The starting design was a 122-residue nanobody modelled against an acylphosphatase from Pseudomonadota. It lay across the target's beta sheet, with CDR3 reaching onto a neighbouring helix. Nothing was tested at the bench: every structure and effect on binding here is a prediction.

Target sequence: MARTVHVIVFGKVQGVGYRAWTEYKARMAGLSGWVRNRRDGTVEALFSGEPDVVDAMAQACSRGPRLSAVEDVVTTEREEEPAPGFQVLPTA

Starting nanobody: EVQLVESGGGLVQPGRSLTLSCAASGFTVSIYTMGWYRQAPGKQRELVAAIFKEFTIEADSVKGRFTISRDNAKNSIYLQMNSLRPEDTALYYCALRLRGADYSPRDSKDYWGQGTQVTVSS

Predicted complex (target, then binder):
């Protein structure tokens, strides 16, 4: 059964390769969803797939790429199922 | 003991404004991520806005109309809701989001208030 989680990442997370890192990790894990920067300085993502894989991805977001300094991650369960594949969306 | 008490809800006409308040006790609001969520009947609970340090975020559905803020002296957060629409009708919750050791959504600890009803109708 697929599980969908919405994620907001706070901290020094823009301009540090976060979106590219997220896309790579999510694709390698077989997750569907998307990632984007927000104009408020956060990174927002949606991950959908196998529950344990989604949990591992959300946990990985707390570390992020080497240049990031993640300060908090807020996760919320969702029931939506995004289209297959993983996308980088325009900044919102 | 963590307590969150929402207030400010009510019945209003479309296009009007409301301010929701959430008074917190048992922790300091300035050092944790806090947010407003809403749940309409038959729908899943959704994030409306969140605040952490200098960062604020509002959901796309309310961007430009709703603003989250924090008053550290009153240990409170607020949601200013302008240009209200019938689609904003919901039970609104204040939440404290504690990070879990592994950041798993299933293991996260969240504290919720009892909610305050906002009803927007003619």
């Amino acid at each position: 059964m697929a599980r969908t989680v919405h994620v907001i990442v706070f901290g020094k997370v823009q301009g540090v390769g976060y979106r590219a890192w997220t896309e790579y990790k999510a694709r390698m894990a077989g997750l569907s969803g998307w990632v984007r920067n927000r104009r408020d300085g956060t990174v927002e993502a949606l991950f959908s797939g196998e529950p344990d894989v989604v949990d591992a991805m959300a946990q990985a977001c707390s570390r992020g790429p080497r240049l990031s300094a993640v300060e908090d991650v807020v996760t919320t369960e969702r029931e939506e199922e995004p289209a297959p594949g993983f996308q980088v969306l325009p900044t919102a | 003991e963590v307590q969150l008490v929402e207030s400010g809800g009510g019945l209003v006409q479309p296009g009007r404004s409301l301010t929701l308040s959430c008074a917190a006790s048992g922790f300091t609001v300035s050092i944790y991520t806090m947010g407003w969520y809403r749940q309409a009947p038959g729908k899943q609970r959704e994030l409306v806005a969140a605040i952490f340090k200098e960062f604020t975020i509002e959901a796309d559905s309310v961007k430009g109309r709703f603003t989250i803020s924090r008053d550290n002296a009153k240990n409170s957060i607020y949601l200013q809701m302008n240009s209200l629409r019938p689609e904003d009708t919901a039970l609104y919750y204040c939440a404290l989001r504690l990070r879990g050791a592994d950041y798993s959504p299933r293991d996260s600890k969240d504290y919720w208030g009892q909610g305050t009803q906002v009803t927007v109708s003619s």

Numbering is sequential along each chain, not by an antibody scheme. The binder's Thr33, Phe52 and Phe55 gathered around target Phe10. Salt bridges joined binder Lys53 to target Glu71, and binder Asp60 to target Arg36 and Arg38. Each candidate was built from the current lead, initially this design, and compared with it.

With p.Phe52Leu in CDR2, binding would probably be compromised. The original ring had rested against target Phe10, Glu71 and Asp72, whereas the leucine candidate could not be placed reliably. A flat aromatic surface may have mattered here.

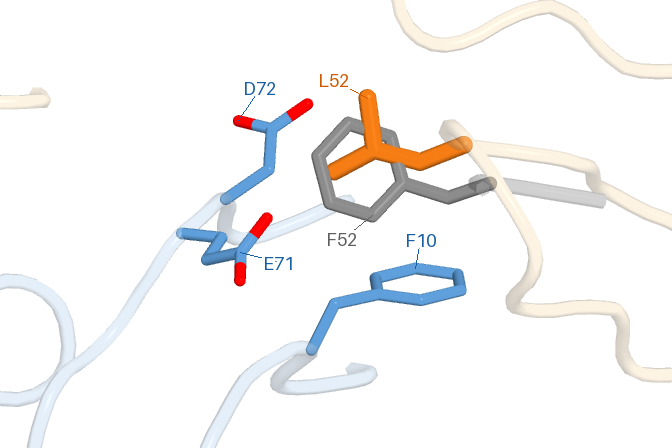
The p.Phe52Leu site, with the old side chain in gray, the new one in orange, and target Phe10, Glu71 and Asp72 in blue. Each close-up shows one of several predicted models, with close polar atoms joined by dashes; the description keeps to bonds found in a majority of the models.

Checked in silico, p.Tyr103Trp in CDR3 looked like a wash. The larger ring kept target Ser62 and Val73 and added Asp72, and new contacts appeared elsewhere too. These brought no evident benefit, so tyrosine stayed.

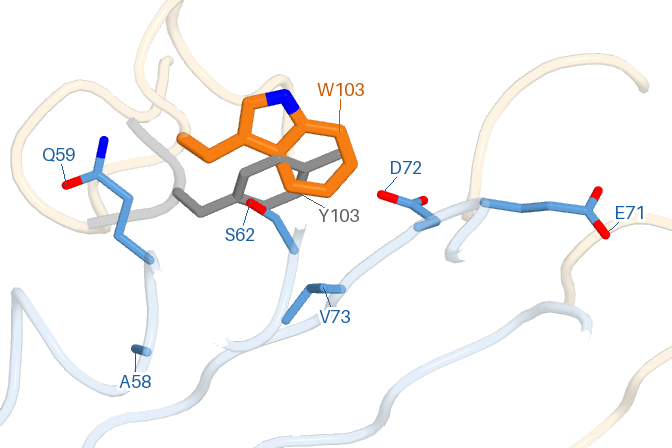
The p.Tyr103Trp mutation beside target Ser62, Asp72 and Val73.

Carrying p.Ile57Val in CDR2, the modelled complex appeared more stable than the current lead. Isoleucine had touched target Ile8, Arg38 and Asp40; valine traded Arg38 for Phe10 and Thr42. The shorter branch may have settled better into this largely hydrophobic patch, and the candidate became the lead.

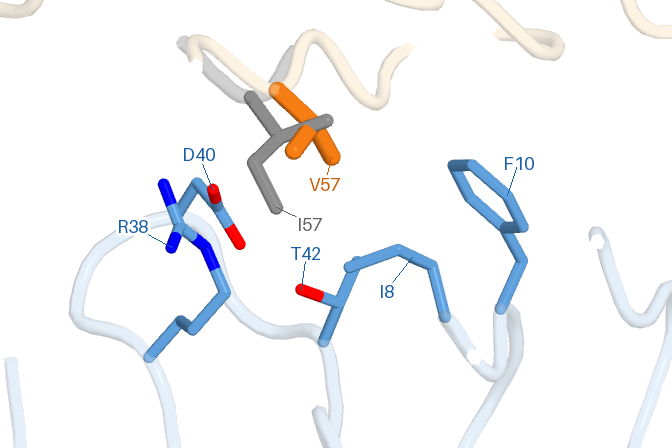
The p.Ile57Val mutation among target Ile8, Phe10, Arg38, Asp40 and Thr42.

If p.Phe52Tyr were made, binding would be expected to suffer. Tyrosine kept phenylalanine's partners and added a hydrogen bond to target Glu71, while binder Pro105 lost touch with target Asp55. Partly burying a hydroxyl may have cost more than the bond repaid.

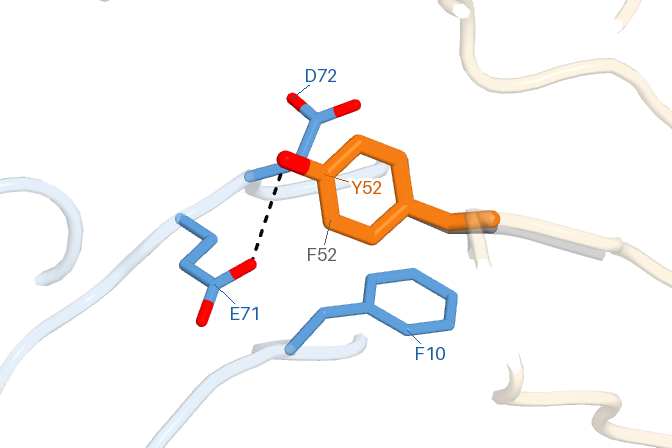
The p.Phe52Tyr mutation against target Phe10, Glu71 and Asp72.

In computation, p.Phe55His in CDR2 came out as a downgrade. Phenylalanine had covered target Phe10, Gly11 and Gly41, while the more polar histidine ring reached only Phe10.

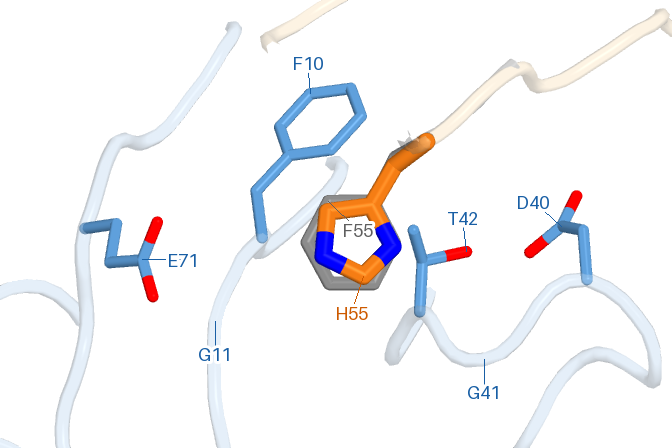
The p.Phe55His mutation near target Phe10, Gly11 and Gly41.

With p.Phe55Thr, the predicted complex appeared more stable, and this candidate took the lead. Threonine also kept only target Phe10, so contacts alone did not separate it from histidine. A compact side chain may simply have suited this spot better than either ring.

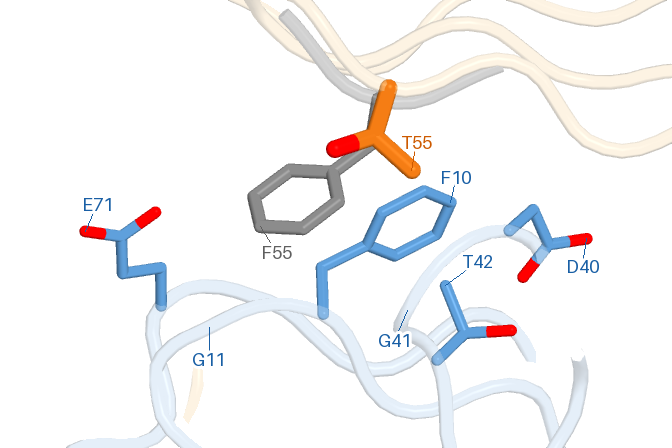
The p.Phe55Thr mutation near target Phe10, Gly11 and Gly41.

Making p.Ala101Ser + p.Pro105Lys in CDR3 was predicted to improve binding. Binder position 101 had no lasting target contact before or after. Proline had leaned on target Asp55, whereas lysine merely grazed it and Arg3. These contacts did not explain the gain, and both mutations were carried forward without either earning sole credit.

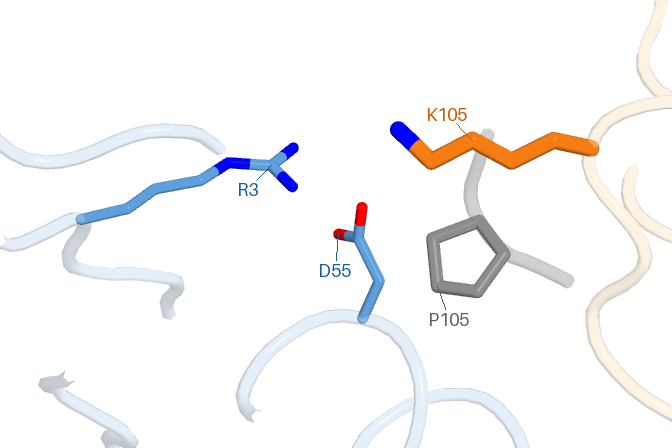
The p.Pro105Lys mutation by target Arg3 and Asp55, with the old binder overlaid on the new pose.

Tested in silico, p.Asp102Gly in CDR3 looked like a step down. Aspartate had only brushed target Gln59, and glycine held no steady contact. Added loop flexibility was one possible cost.

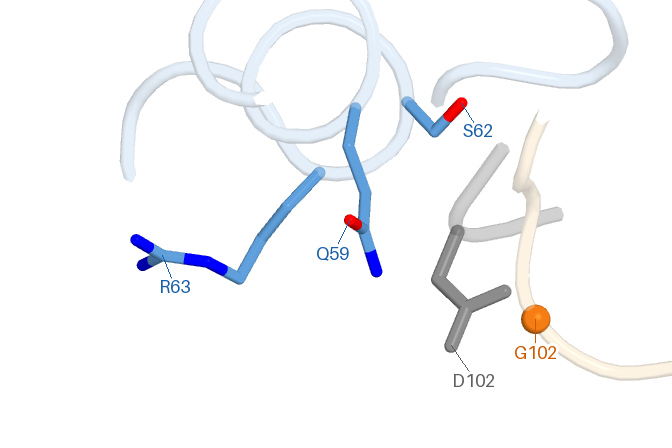
The p.Asp102Gly mutation opposite target Gln59, Ser62 and Arg63.

Bearing p.Glu58Trp in CDR2, the modelled complex appeared far less stable than the current lead. The backbone hydrogen bond to target Arg38 survived, and binder Lys63 no longer sat near that like charge, so the contacts did not explain the drop. Perhaps an acidic side chain suited this arginine-bearing surface better than a bulky, neutral one.

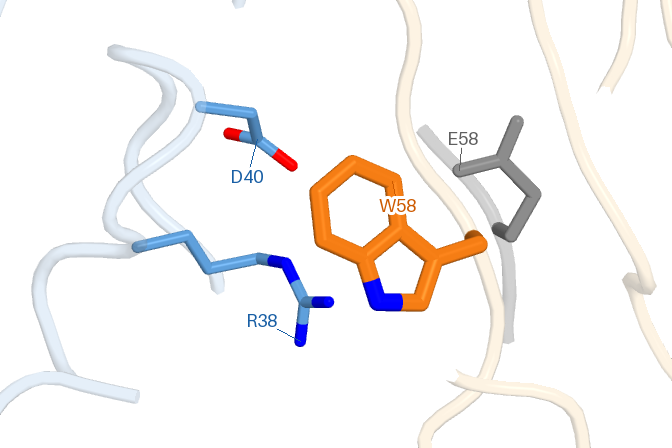
The p.Glu58Trp mutation beside target Arg38 and Asp40.

With p.Asp102Thr, binding was expected to weaken. Threonine skimmed target Gln59 much as aspartate had. Since glycine also fared worse, aspartate's charge or its influence on loop shape may have mattered more than that light touch.

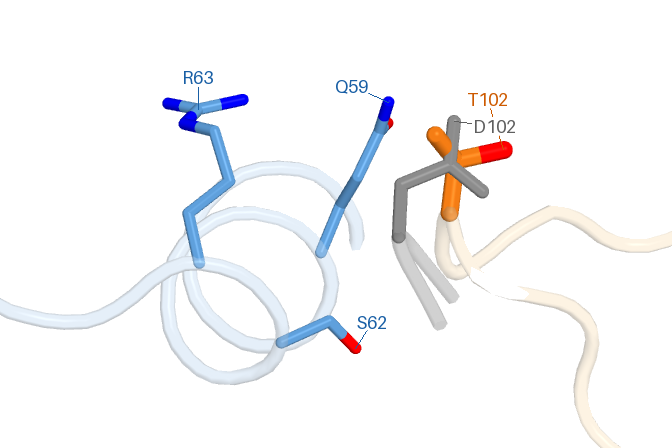
The p.Asp102Thr mutation opposite target Gln59, Ser62 and Arg63.

Checked computationally, p.Val57Ile + p.Asp102Gly looked like a major downgrade. Isoleucine kept target Ile8 but exchanged Phe10 and Thr42 for Asp40, and glycine again lost Gln59. Binder Arg97 also shifted its hydrogen bond from the backbone of target Thr75 to that of Val73. The drop exceeded that for glycine alone, suggesting that isoleucine added a cost.

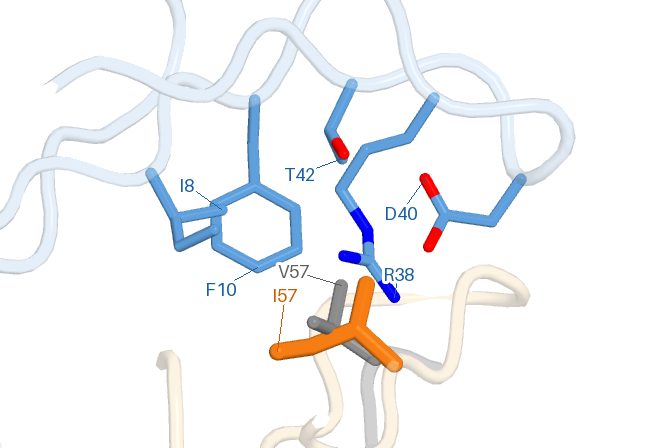
The p.Val57Ile mutation among target Ile8, Phe10, Asp40 and Thr42.

Carrying p.Thr33His + p.Thr55Phe, the computed complex appeared much less stable, and no trustworthy pose emerged. In the current lead, both threonines had touched target Phe10, and Thr33 in CDR1 had also met target Val74 and hydrogen-bonded to Asp72. Rings may have crowded this area, though the two effects could not be separated.

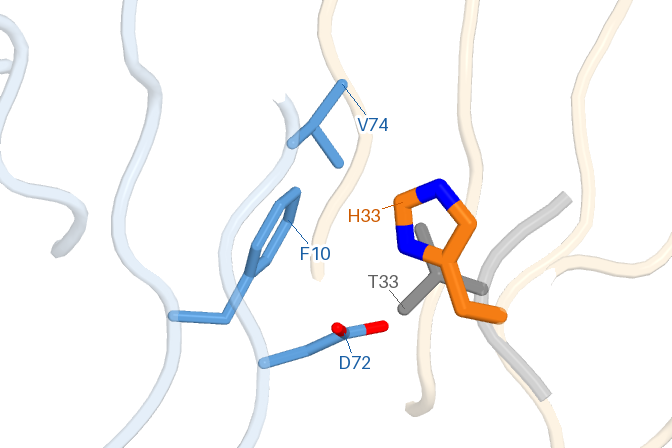
The p.Thr33His mutation with target Phe10, Asp72 and Val74.

If p.Val57Ile + p.Lys105Pro were made, predicted binding would fall sharply. Isoleucine kept valine's partners and added target Asp40, while proline replaced lysine's glancing contacts with packing against target Val5, Ala58 and Thr75. Binder Lys63 came near target Arg39, a possible repulsion, but the contacts gave no clear reason for so large a loss.

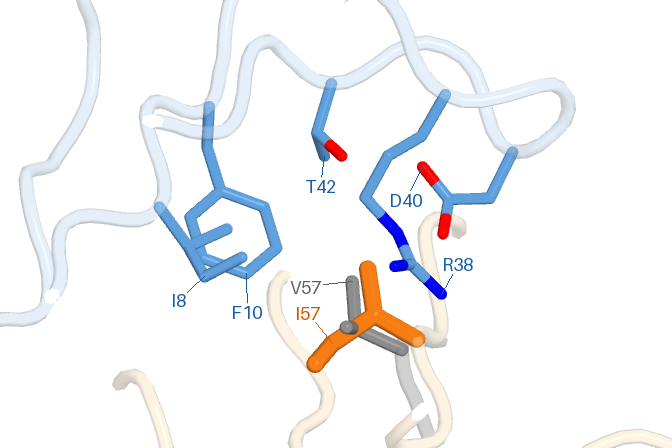
The p.Val57Ile mutation beside target Ile8, Phe10, Asp40 and Thr42.

In silico, p.Thr33Tyr + p.Asp102Leu looked like a steep downgrade. The candidate had no dependable placement, leaving its contacts unknown. It replaced the small side chain that had bonded to target Asp72 and removed the acidic one near target Gln59; either change could have contributed.

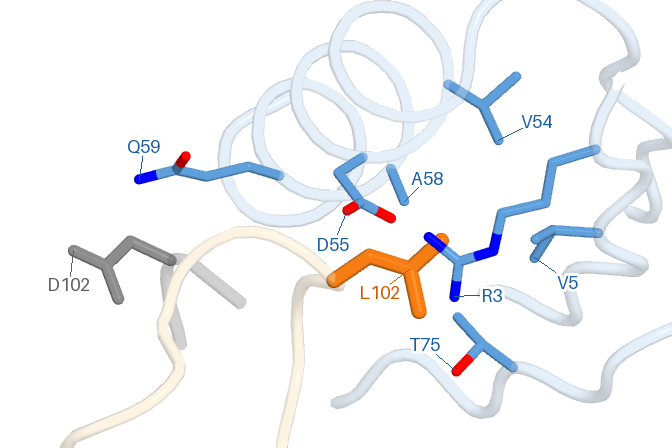
The p.Asp102Leu mutation with target Asp55, Ala58 and Gln59, the candidate overlaid on the earlier design's pose.

With p.Arg97Lys + p.Lys105Pro in CDR3, the modelled complex appeared more stable than the current lead. Lys97 kept arginine's hydrogen bond to the backbone of target Thr75 and also lay against Val74. Pro105 nestled against target Asp55, Ala58 and Thr75, where lysine had made only faint contact. In the binder's framework, Tyr37 gained packing and a hydrogen bond with target Thr76. A slimmer side chain and a stiffer loop may together have improved the fit, and both mutations were kept.

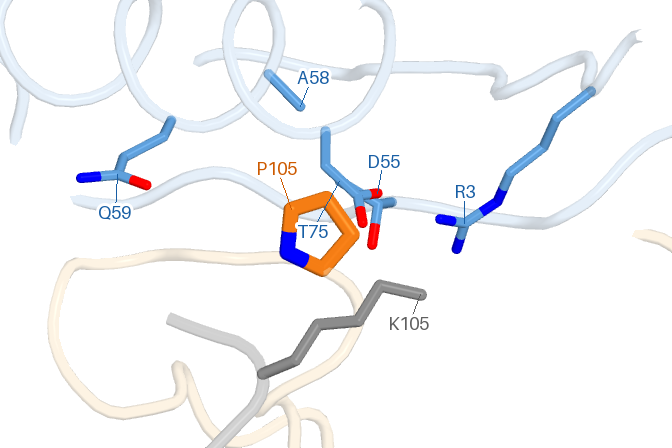
The p.Lys105Pro mutation by target Asp55, Ala58 and Thr75, with the old binder overlaid on the new pose.

Making p.Phe52Ile was predicted to compromise binding severely. Isoleucine kept target Phe10 and Asp72 but lost Glu71, and binder Lys53 lost its salt bridge to that glutamate. Binder Thr33 also left target Phe10, and binder Tyr37 lost its hydrogen bond. The ring seemed to support contacts beyond its own.

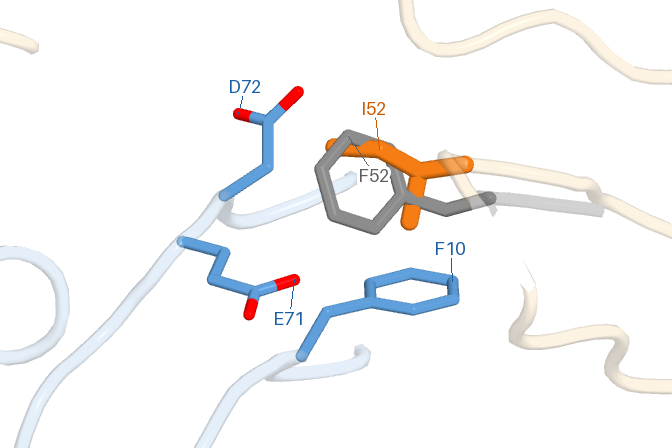
The p.Phe52Ile mutation with target Phe10, Glu71 and Asp72.

Checked in silico, p.Phe52His + p.Lys97Tyr looked like a downgrade. Histidine hydrogen-bonded to target Glu71 but gave up Asp72, while tyrosine kept target Val74 without the bond to Thr75. Binder Arg99 gained a bond to the backbone of target Val70, and binder Thr33 lost Val74. The new polar contacts apparently did not offset the losses, though neither mutation was tried alone.

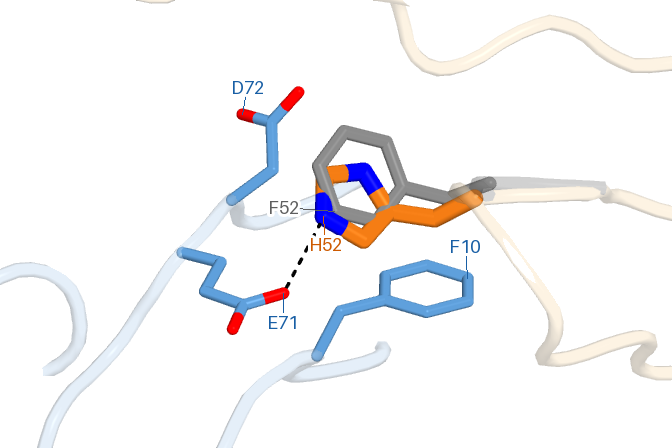
The p.Phe52His mutation with target Phe10, Glu71 and Asp72.

The best design overall carried p.Phe55Thr + p.Ile57Val + p.Arg97Lys + p.Ala101Ser, with position 105 back at its original proline. It ranked far above the start in predicted binding, and its interface was modelled with confidence.

Final nanobody: EVQLVESGGGLVQPGRSLTLSCAASGFTVSIYTMGWYRQAPGKQRELVAAIFKETTVEADSVKGRFTISRDNAKNSIYLQMNSLRPEDTALYYCALKLRGSDYSPRDSKDYWGQGTQVTVSS

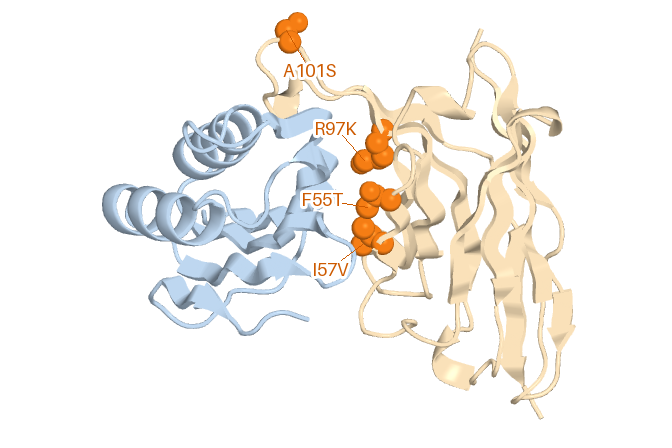
The whole final complex, with the target in pale blue, the binder in pale orange and side chains that differ from the start as orange spheres.

Against this target, the predictions favor one aromatic ring and several compact side chains around target Phe10: phenylalanine at binder position 52, threonine at 33 and 55, and valine at 57. In the binder's CDR3 they favor Lys97 with Pro105, supported only as a pair, while Ser101 has no separate evidence. The preferred binder also keeps acidic Glu58 and Asp102, along with the salt bridges from Lys53 and Asp60, two positions that were never varied. The predictions argue against aliphatic or more polar replacements at 52, phenylalanine or histidine at 55, isoleucine at 57, tryptophan at 58 and, less certainly, rings at 33. Extra bulk or an extra hydrogen bond was no guarantee of better predicted binding.